Editing a nanobody against a RelE/ParE family toxin

The nanobody covers a patch made of one helix, the loop that follows it and the strand that begins the target's chain. The target is a RelE/ParE family toxin from a type II toxin-antitoxin system of Lysobacter, possibly just one domain of it. All structures and changes in binding here come from computation, not measurement.

Target sequence: MIRFAPRAVADLEALHAYLSRHAGYVRADHELASLVDWCGSFSIFPHRGTLRDDVLPGLRVAHHRERTAVALRVDEAHARVAILAVYPRGRDVDAALQTIGA

Starting nanobody: QVQLQESGGGLVQAGGSLRLSCAASGTTFRIGNAGWYRQAPGKERELVAGILSDGSTLYADSVKSRFTISRDNAKNTVYLQMNSLKPEDTAVYYCAALFRGSPTKVYWGQGTQVTVSS

Folding the sequences together gives this model.
């Protein structure tokens, strides 16, 4: 089971607004659907991306199409995945992660 | 009722081949992300192969080059072609999938037995 935290929902809304402005609604909708679908794949293939246990136990960072970074947490014991944040291309992910544990 | 049904398992001699199928029924939605897992007696369930919604694939090191995952969207079916089978491939094989537009629910098949004899 996968869940999107409130921070991640807000990040997705901001990304959609950005893409709508620069590429139009049709492409923005398609890109977001692709990203959300890819996030769901962690329910089947959870052991991808980079472990960041140094930031938060169970935290992983993975990149969709080498552009969008997603911070997520895998609870293998309960087969649950939480999407915690979404970072657009060009974001300093290491700096951004400092706020995820707060 | 949405169901995933595995088929194609059985008994085969080492060096032989089998093709597993995982067909979705009871839904109008297409399989998006899917994978094959296996579990041998006394062992942990392990990922064997996966196919993502965009068509990209991934494989366990133990099966790379011998197994191929593929999809037929018209039949809403995922396949696992298993070549050069070894006794250590003996396990119950499970299909797991998410449907497009429904990213939060994973569906599992009942499993199909594969037995590779020497």
């Amino acid at each position: 089971m996968i869940r999107f935290a409130p921070r991640a929902v807000a990040d997705l809304e901001a990304l959609h607004a950005y893409l709508s402005r620069h590429a139009g609604y049709v492409r923005a909708d398609h890109e977001l659907a692709s990203l959300v679908d890819w996030c769901g794949s962690f329910s089947i293939f959870p052991h991808r991306g980079t472990l960041r246990d140094d930031v938060l136990p169970g935290l992983r960072v993975a990149h969709h199409r080498e552009r969008t970074a997603v911070a997520l947490r895998v609870d293998e014991a309960h087969a649950r995945v939480a999407i915690l944040a979404v970072y657009p291309r060009g974001r300093d992910v290491d700096a951004a992660l400092q706020t995820i544990g707060a | 009722q949405v169901q995933l049904q595995e088929s194609g398992g059985g008994l085969v001699q080492a060096g032989g081949s089998l093709r597993l199928s995982c067909a979705a029924s009871g839904t109008t939605f297409r399989i998006g992300n899917a994978g094959w897992y296996r579990q041998a007696p006394g062992k942990e369930r392990e990922l064997v192969a996966g196919i993502l919604s965009d068509g990209s694939t991934l494989y366990a090191d133990s099966v790379k080059s011998r197994f191929t995952i593929s999809r037929d969207n018209a039949k809403n079916t995922v396949y696992l072609q298993m070549n050069s089978l070894k006794p250590e491939d003996t396990a119950v094989y499970y299909c797991a999938a998410l449907f497009r537009g429904s990213p939060t629910k994973v569906y599992w098949g009942q499993g199909t037995q594969v037995t590779v004899s020497s």

Numbering runs sequentially along each chain, without an antibody scheme. Every edit is made in the nanobody, and each design is compared with its parent, the best design so far. At the start, the binding loops CDR1 and CDR3 meet the target's helix, and framework Tyr37 hydrogen-bonds to the backbone of target Ile44. The nanobody's Leu47, Leu52 and Leu58 gather around target Phe45.

Problem 1. What happens when Asn33 in CDR1 is changed to Leu?

Solution. The design is a far poorer predicted binder. Asn33 hydrogen-bonds to the backbone of target Asp37 and rests against target Ser41, whereas the Leu version cannot be placed reliably. Leucine is similar in size but has no polar group, so the missing bond is a likely cause.

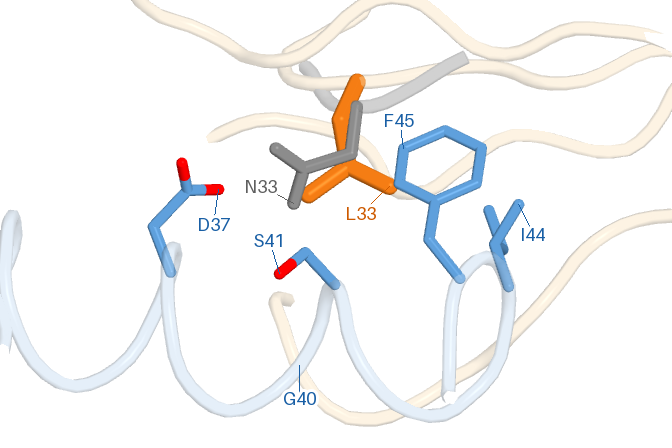
Asn33 to Leu near target Asp37, Ser41 and Ile44, with the old side chain gray, the new one orange and target residues blue. Throughout, dashed lines are the polar contacts of just the one model drawn; only those that persist from model to model count as bonds in the text.

Problem 2. How does Gly35 to Ile, in CDR1, fare?

Solution. It underperforms badly in silico. Gly35 only grazes target Ile44, and with Ile there the model finds no convincing complex. A branched side chain may fill space that the target needs.

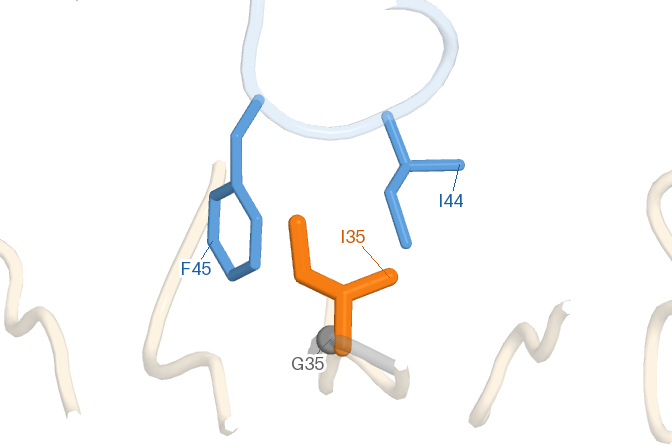
Gly35 to Ile beside target Ile44 and Phe45.

Problem 3. What comes of pairing Gly50 to Asn in CDR2 with Leu98 to Tyr in CDR3?

Solution. The result is a much poorer predicted binder, with no dependable binding arrangement. In the parent, Gly50 brushes target Phe45, and Leu98 lies against target Gly40 and Ile44. Both edits add bulk, and either could crowd the interface.

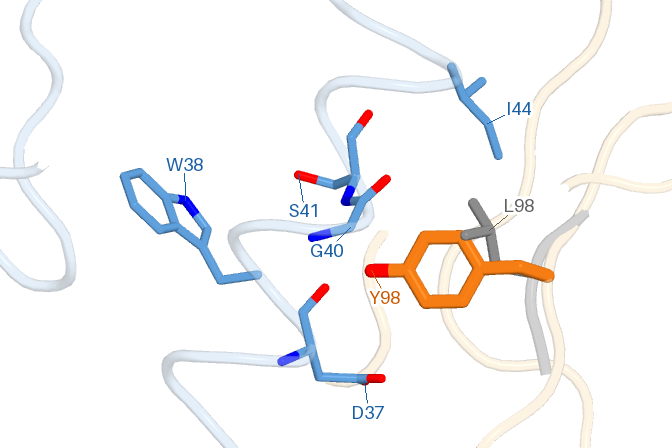
Leu98 to Tyr, overlaid on the parent's pose, near target Gly40, Ser41 and Ile44.

Problem 4. What does Thr104 to Ile do in CDR3?

Solution. The design underperforms in silico. Thr104 sits against target Ile2, but the variant's position is uncertain. Although two isoleucines might seem well matched, this spot may prefer a polar side chain.

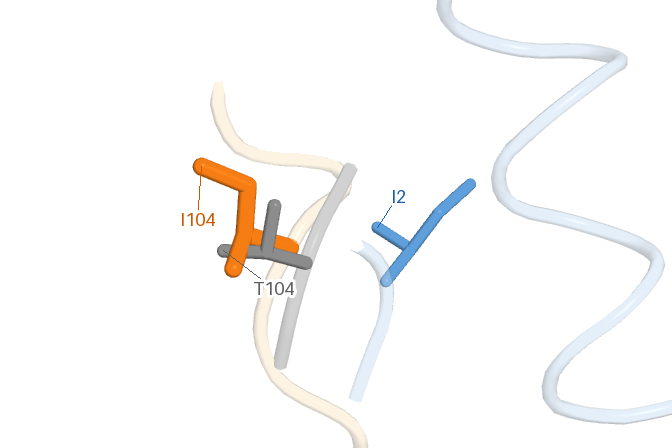
Thr104 to Ile beside target Ile2.

Problem 5. How does Gly50 to Phe compare with the parent?

Solution. It is a far poorer predicted binder. The glycine's light contact with target Phe45 gives way to a complex that cannot be modelled with confidence. There is probably no room for a second ring.

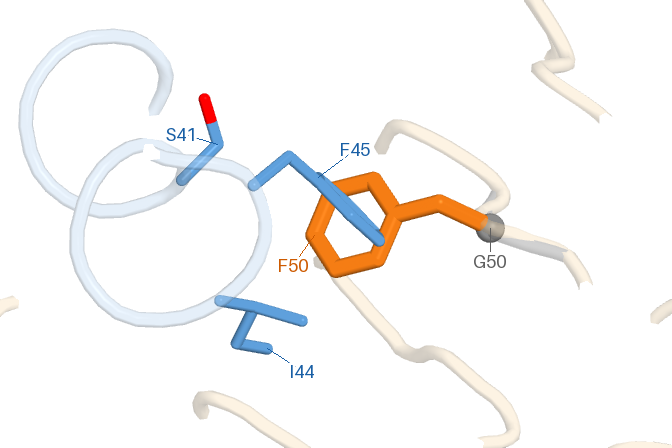
Gly50 to Phe, overlaid on the parent's pose, near target Ser41, Ile44 and Phe45.

Problem 6. What follows from Arg100 to Gly in CDR3?

Solution. This design underperforms in silico and has no trustworthy pose. Arg100 makes only faint contact with target Asp37, so contacts explain little. Glycine may loosen the loop or remove a helpful positive charge.

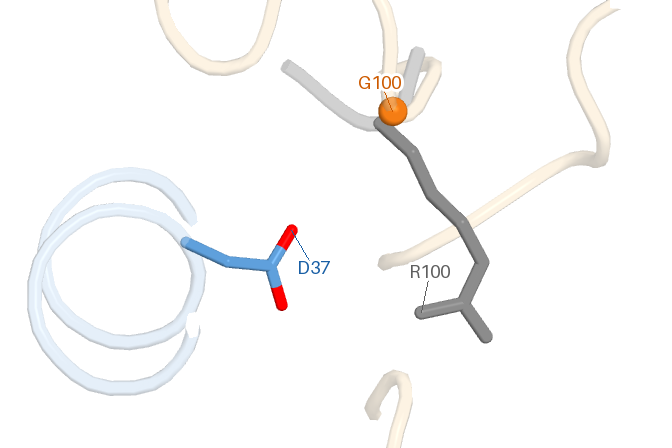
Arg100 to Gly near target Asp37.

Problem 7. What about Leu98 to Phe together with Thr104 to Ile?

Solution. The pair underperforms by a wide margin in silico. The old residues lean on target Gly40, Ile44 and Ile2, while the new ones cannot be reliably located. Ile104 alone costs less, suggesting that the ring at 98 adds to the harm.

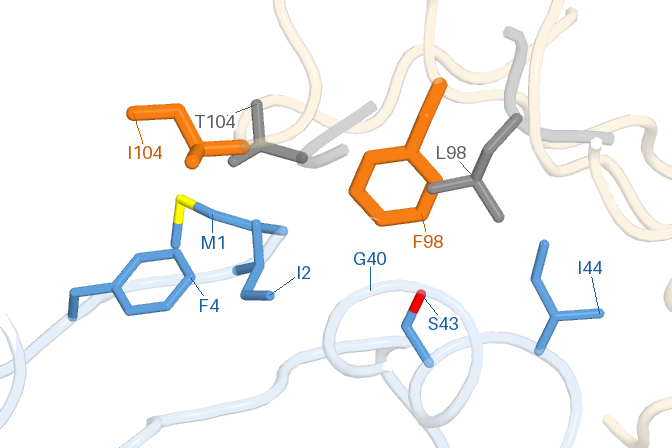
Leu98 to Phe and Thr104 to Ile, with target Ile2, Gly40 and Ile44.

Problem 8. How does Asn33 to Leu fare alongside Ala96 to Gly in CDR3?

Solution. It makes a much poorer predicted binder, with an unresolved interface. Asn33's bond to target Asp37 is given up, along with the Ala96 methyl group near target Ile44. Leu33 alone is already very costly, so Gly96's effect is unclear.

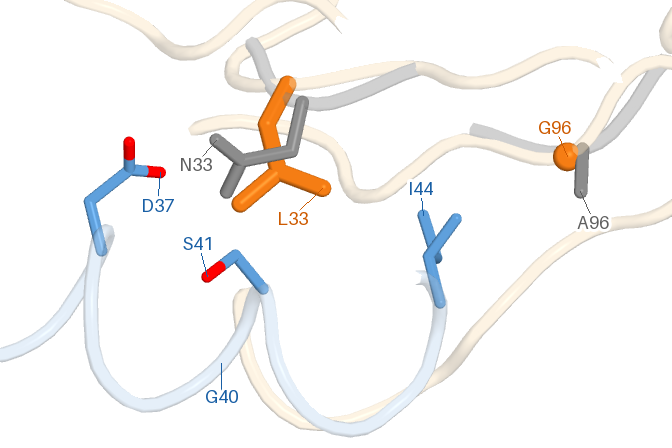
Asn33 to Leu and Ala96 to Gly, with target Asp37, Ser41 and Ile44.

Problem 9. What do Leu98 to Tyr and Gly101 to Pro do to CDR3?

Solution. The design underperforms severely in silico and settles into no clear pose. Tyr replaces a leucine fitted against target Gly40 and Ile44, and rigid Pro replaces a flexible glycine skimming target Asp37. Either could distort the loop.

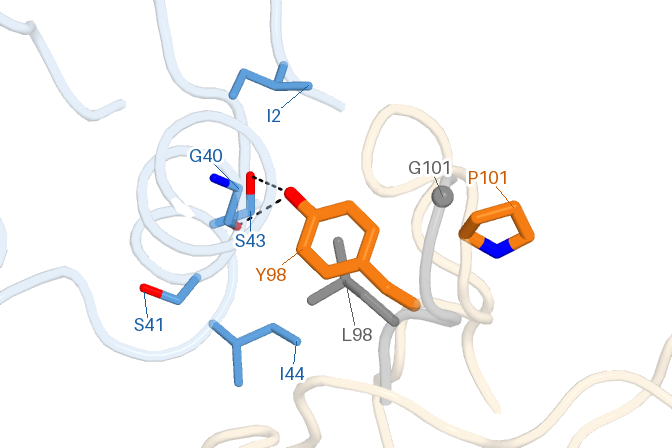
Leu98 to Tyr and Gly101 to Pro, with target Gly40, Ser41 and Ile44.

Problem 10. What is the effect of Gly50 to Leu with Arg100 to Lys?

Solution. This is a far poorer predicted binder, and its docking is uncertain. The old residues lightly touch target Phe45 and Asp37, respectively. Since Lys keeps the charge, the bulk at 50 is the likelier cause, though neither edit is tested alone.

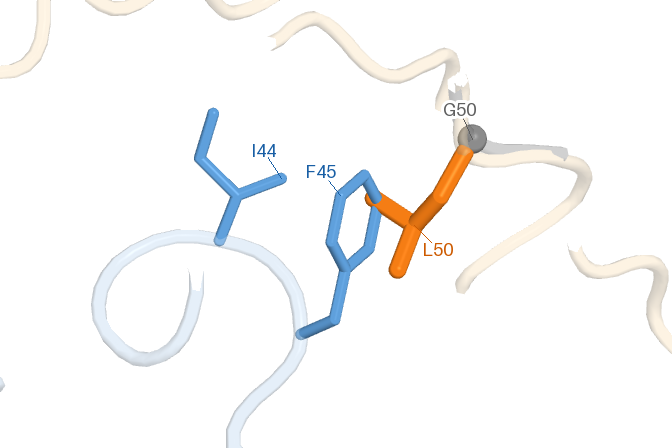
Gly50 to Leu, overlaid on the parent's pose, near target Ile44 and Phe45.

Problem 11. What happens with Leu98 to Gln and Thr104 to Asp?

Solution. The design outperforms the parent in silico. Gln98 keeps leucine's contacts with target Gly40 and Ile44 and adds a hydrogen bond to the Gly40 backbone, plausibly because its slender chain ends in an amide. Asp104 only brushes target Met1 and Ile2, where Thr packed against Ile2, and nanobody Val106 now meets target Ile44. The credit cannot be divided, and both edits carry into the new parent.

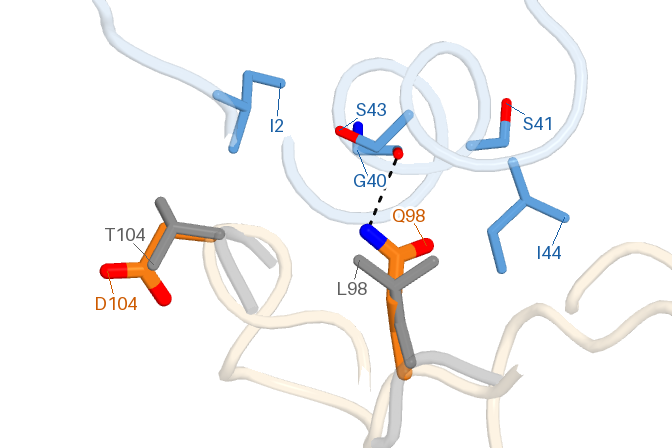
Leu98 to Gln and Thr104 to Asp, with target Ile2, Gly40 and Ile44.

Problem 12. What does Thr28 to Ser do in CDR1?

Solution. Predicted binding is about the same. Neither residue makes lasting contact with the target, which may be why the methyl group matters little. Nanobody Pro103 picks up contact with target Asp37, but the parent stays.

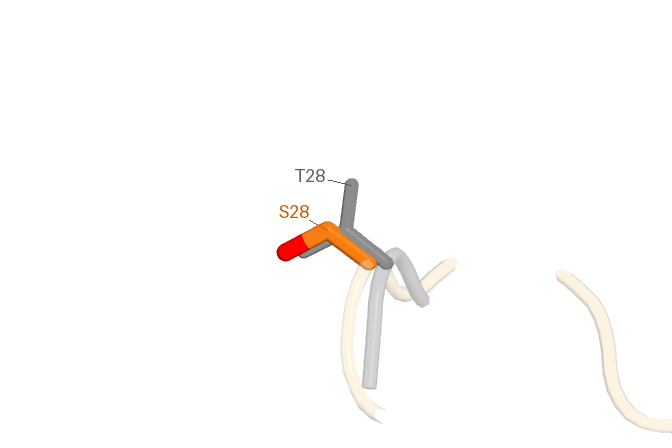
Thr28 to Ser, with no target residue close enough to draw.

Problem 13. How do Ala34 to Met in CDR1 and Leu58 to Phe in CDR2 fare?

Solution. Together they give a poorer predicted binder. Met34, like Ala, hardly reaches target Ile44 and Phe45. Phe58 only grazes target Phe45, which Leu58 packed against, and nanobody Leu52 leaves target Ser41. The larger side chains may loosen the fit.

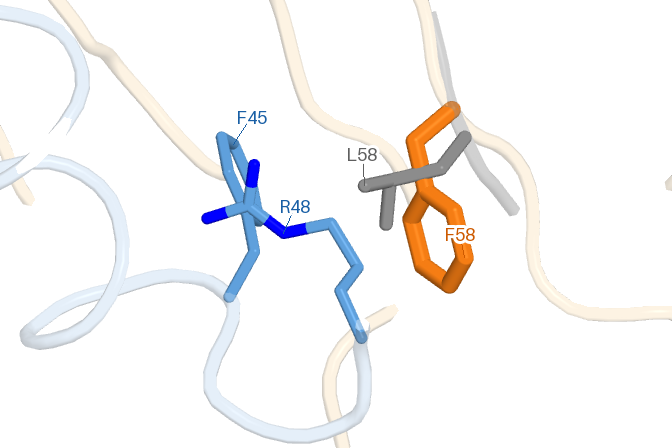
Leu58 to Phe near target Phe45 and Arg48.

Problem 14. What results from Gly50 to Ser plus Phe99 to Ile in CDR3?

Solution. The design underperforms in silico. Ser50 brushes target Ile44 as well as Phe45, and position 99 has no steady target contact either way. Despite gains elsewhere, nanobody Leu52 loses its hold on target Phe45, hinting that even serine disturbs this cluster.

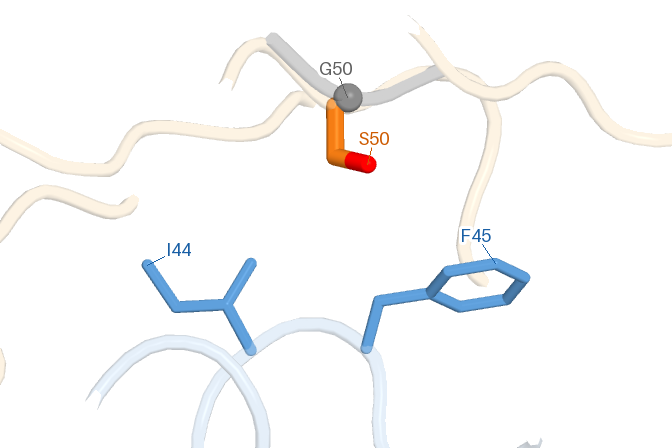
Gly50 to Ser beside target Ile44 and Phe45.

Problem 15. What about Gly50 to Val?

Solution. It is a poorer predicted binder. Val50 packs against target Ile44 and Phe45 more than glycine does, but nanobody Leu52 loses both target Ser41 and Phe45. The new contact seems to come at a neighbor's expense.

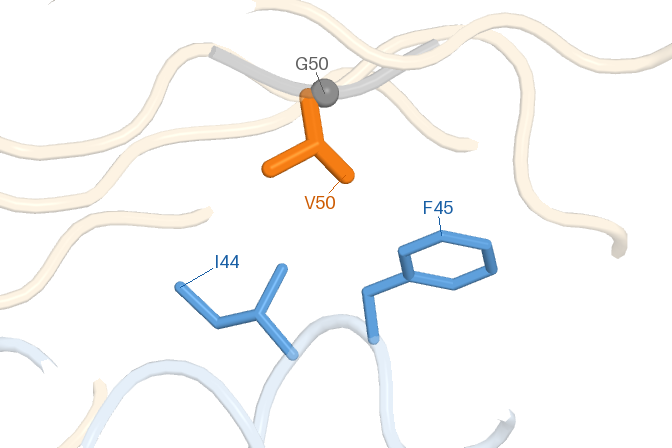
Gly50 to Val beside target Ile44 and Phe45.

Problem 16. How does Gly50 to Ser do with Ile51 to Met in CDR2?

Solution. The combination underperforms in silico. Ser50 now presses on target Phe45, which position 51 scarcely touches before or after. Nanobody Leu52 loses target Ser41 and Leu58 loses target Phe45, again consistent with crowding at 50.

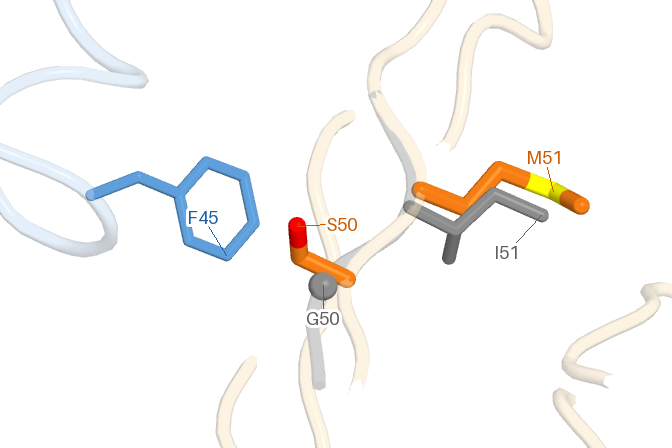
Gly50 to Ser and Ile51 to Met near target Phe45.

Problem 17. What does Ile51 to Tyr do?

Solution. It yields a better predicted binder and becomes the parent. Like Ile, Tyr51 has only marginal contact with target Phe45, so direct contacts do not explain the gain. Nanobody Asp54 newly meets target Trp38, suggesting a shift in CDR2.

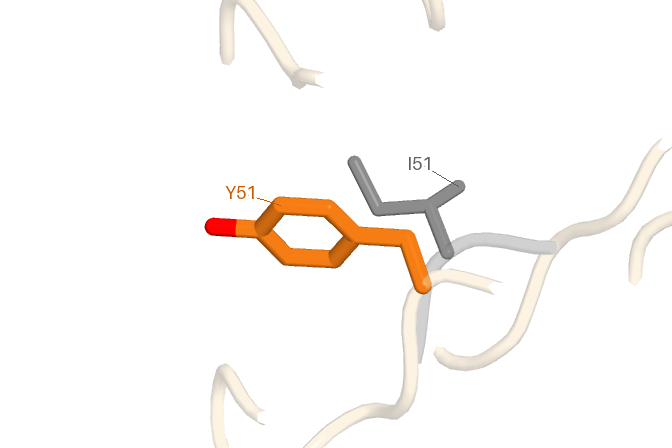
Ile51 to Tyr, with no target residue close enough to draw.

Problem 18. What comes of Phe99 to Leu with Gly101 to Tyr?

Solution. The design underperforms in silico. Tyr101 keeps the backbone hydrogen bond that Gly101 makes to target Asp37 in this parent, and adds packing on target Ala33 and Asp37. Position 99 still lacks steady contact, and nanobody Asp54 leaves target Trp38. Either edit might reshape CDR3, but the contacts give no clear cause.

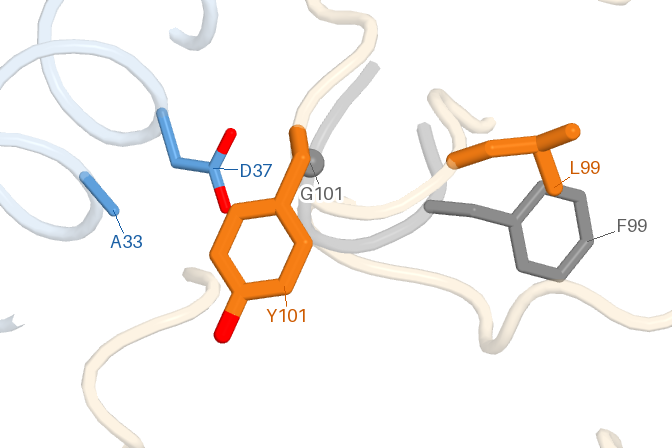
Gly101 to Tyr and Phe99 to Leu, with target Ala33 and Asp37.

Problem 19. How do Thr28 to Ser and Asn33 to His fare together?

Solution. They outperform the parent in silico, and both are kept. Position 28 remains out of contact, while His33 preserves the bond to target Asp37's backbone and the packing on target Ser41, as a polar ring can. Nanobody Ser53 gains a hydrogen bond to target Asp37, and nanobody Tyr37 and Ala96 gain packing on target Phe45 and Ile44, respectively. In exchange, nanobody Gly101 loses its bond, Asp54 leaves target Trp38, and Gln98 packs less on target Gly40. Ser28 alone changed little in an earlier parent, so His33 is probably responsible.

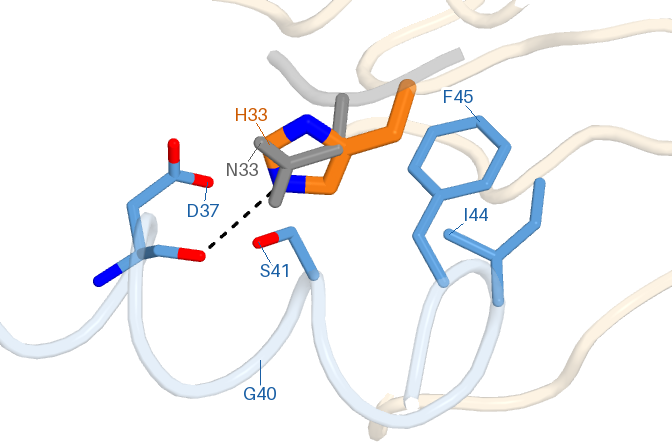
Asn33 to His near target Asp37, Ser41 and Ile44.

This design is the best overall, carrying Ser28, His33, Tyr51, Gln98 and Asp104. It is a far better predicted binder than the starting nanobody, although its modelled interface is only moderately confident.

Final nanobody: QVQLQESGGGLVQAGGSLRLSCAASGTSFRIGHAGWYRQAPGKERELVAGYLSDGSTLYADSVKSRFTISRDNAKNTVYLQMNSLKPEDTAVYYCAAQFRGSPDKVYWGQGTQVTVSS

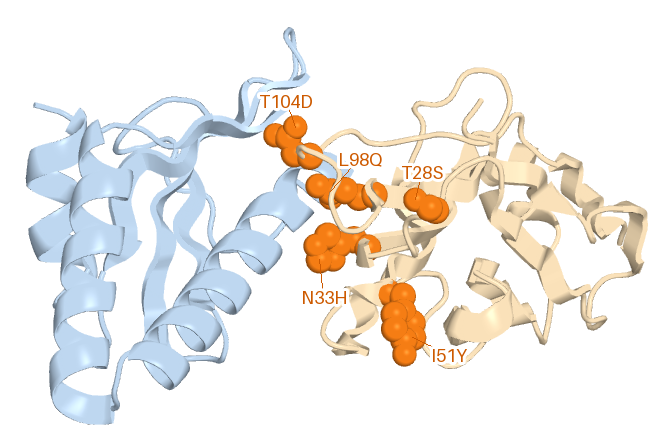
The final complex, with the target pale blue, the nanobody pale orange and side chains that differ from the start as orange spheres.

The predictions favor polar partners along the target's helix. Nanobody His33 and Gln98 bond to the backbone of target Asp37 and Gly40, and Ser53 also bonds to Asp37. At the strand, nanobody Asp104 ends up against target Met1 and Ile2, bonded to the Ile2 backbone.

Around target Ile44 and Phe45, they favor a close, largely nonpolar fit. Nanobody Tyr37, Leu47, Leu52 and Leu58 surround Phe45, Ala96 and Val106 meet Ile44, and Tyr37 bonds to the Ile44 backbone. Glycine at nanobody positions 35 and 50 appears to leave the necessary room, while Tyr51 seems to help indirectly.

The edits to avoid, by these predictions, are added bulk at 35 or 50, Leu at 33, Gly at 100 and Ile at 104. Aromatic rings at 98 also look unfavorable, though they appear only alongside other edits.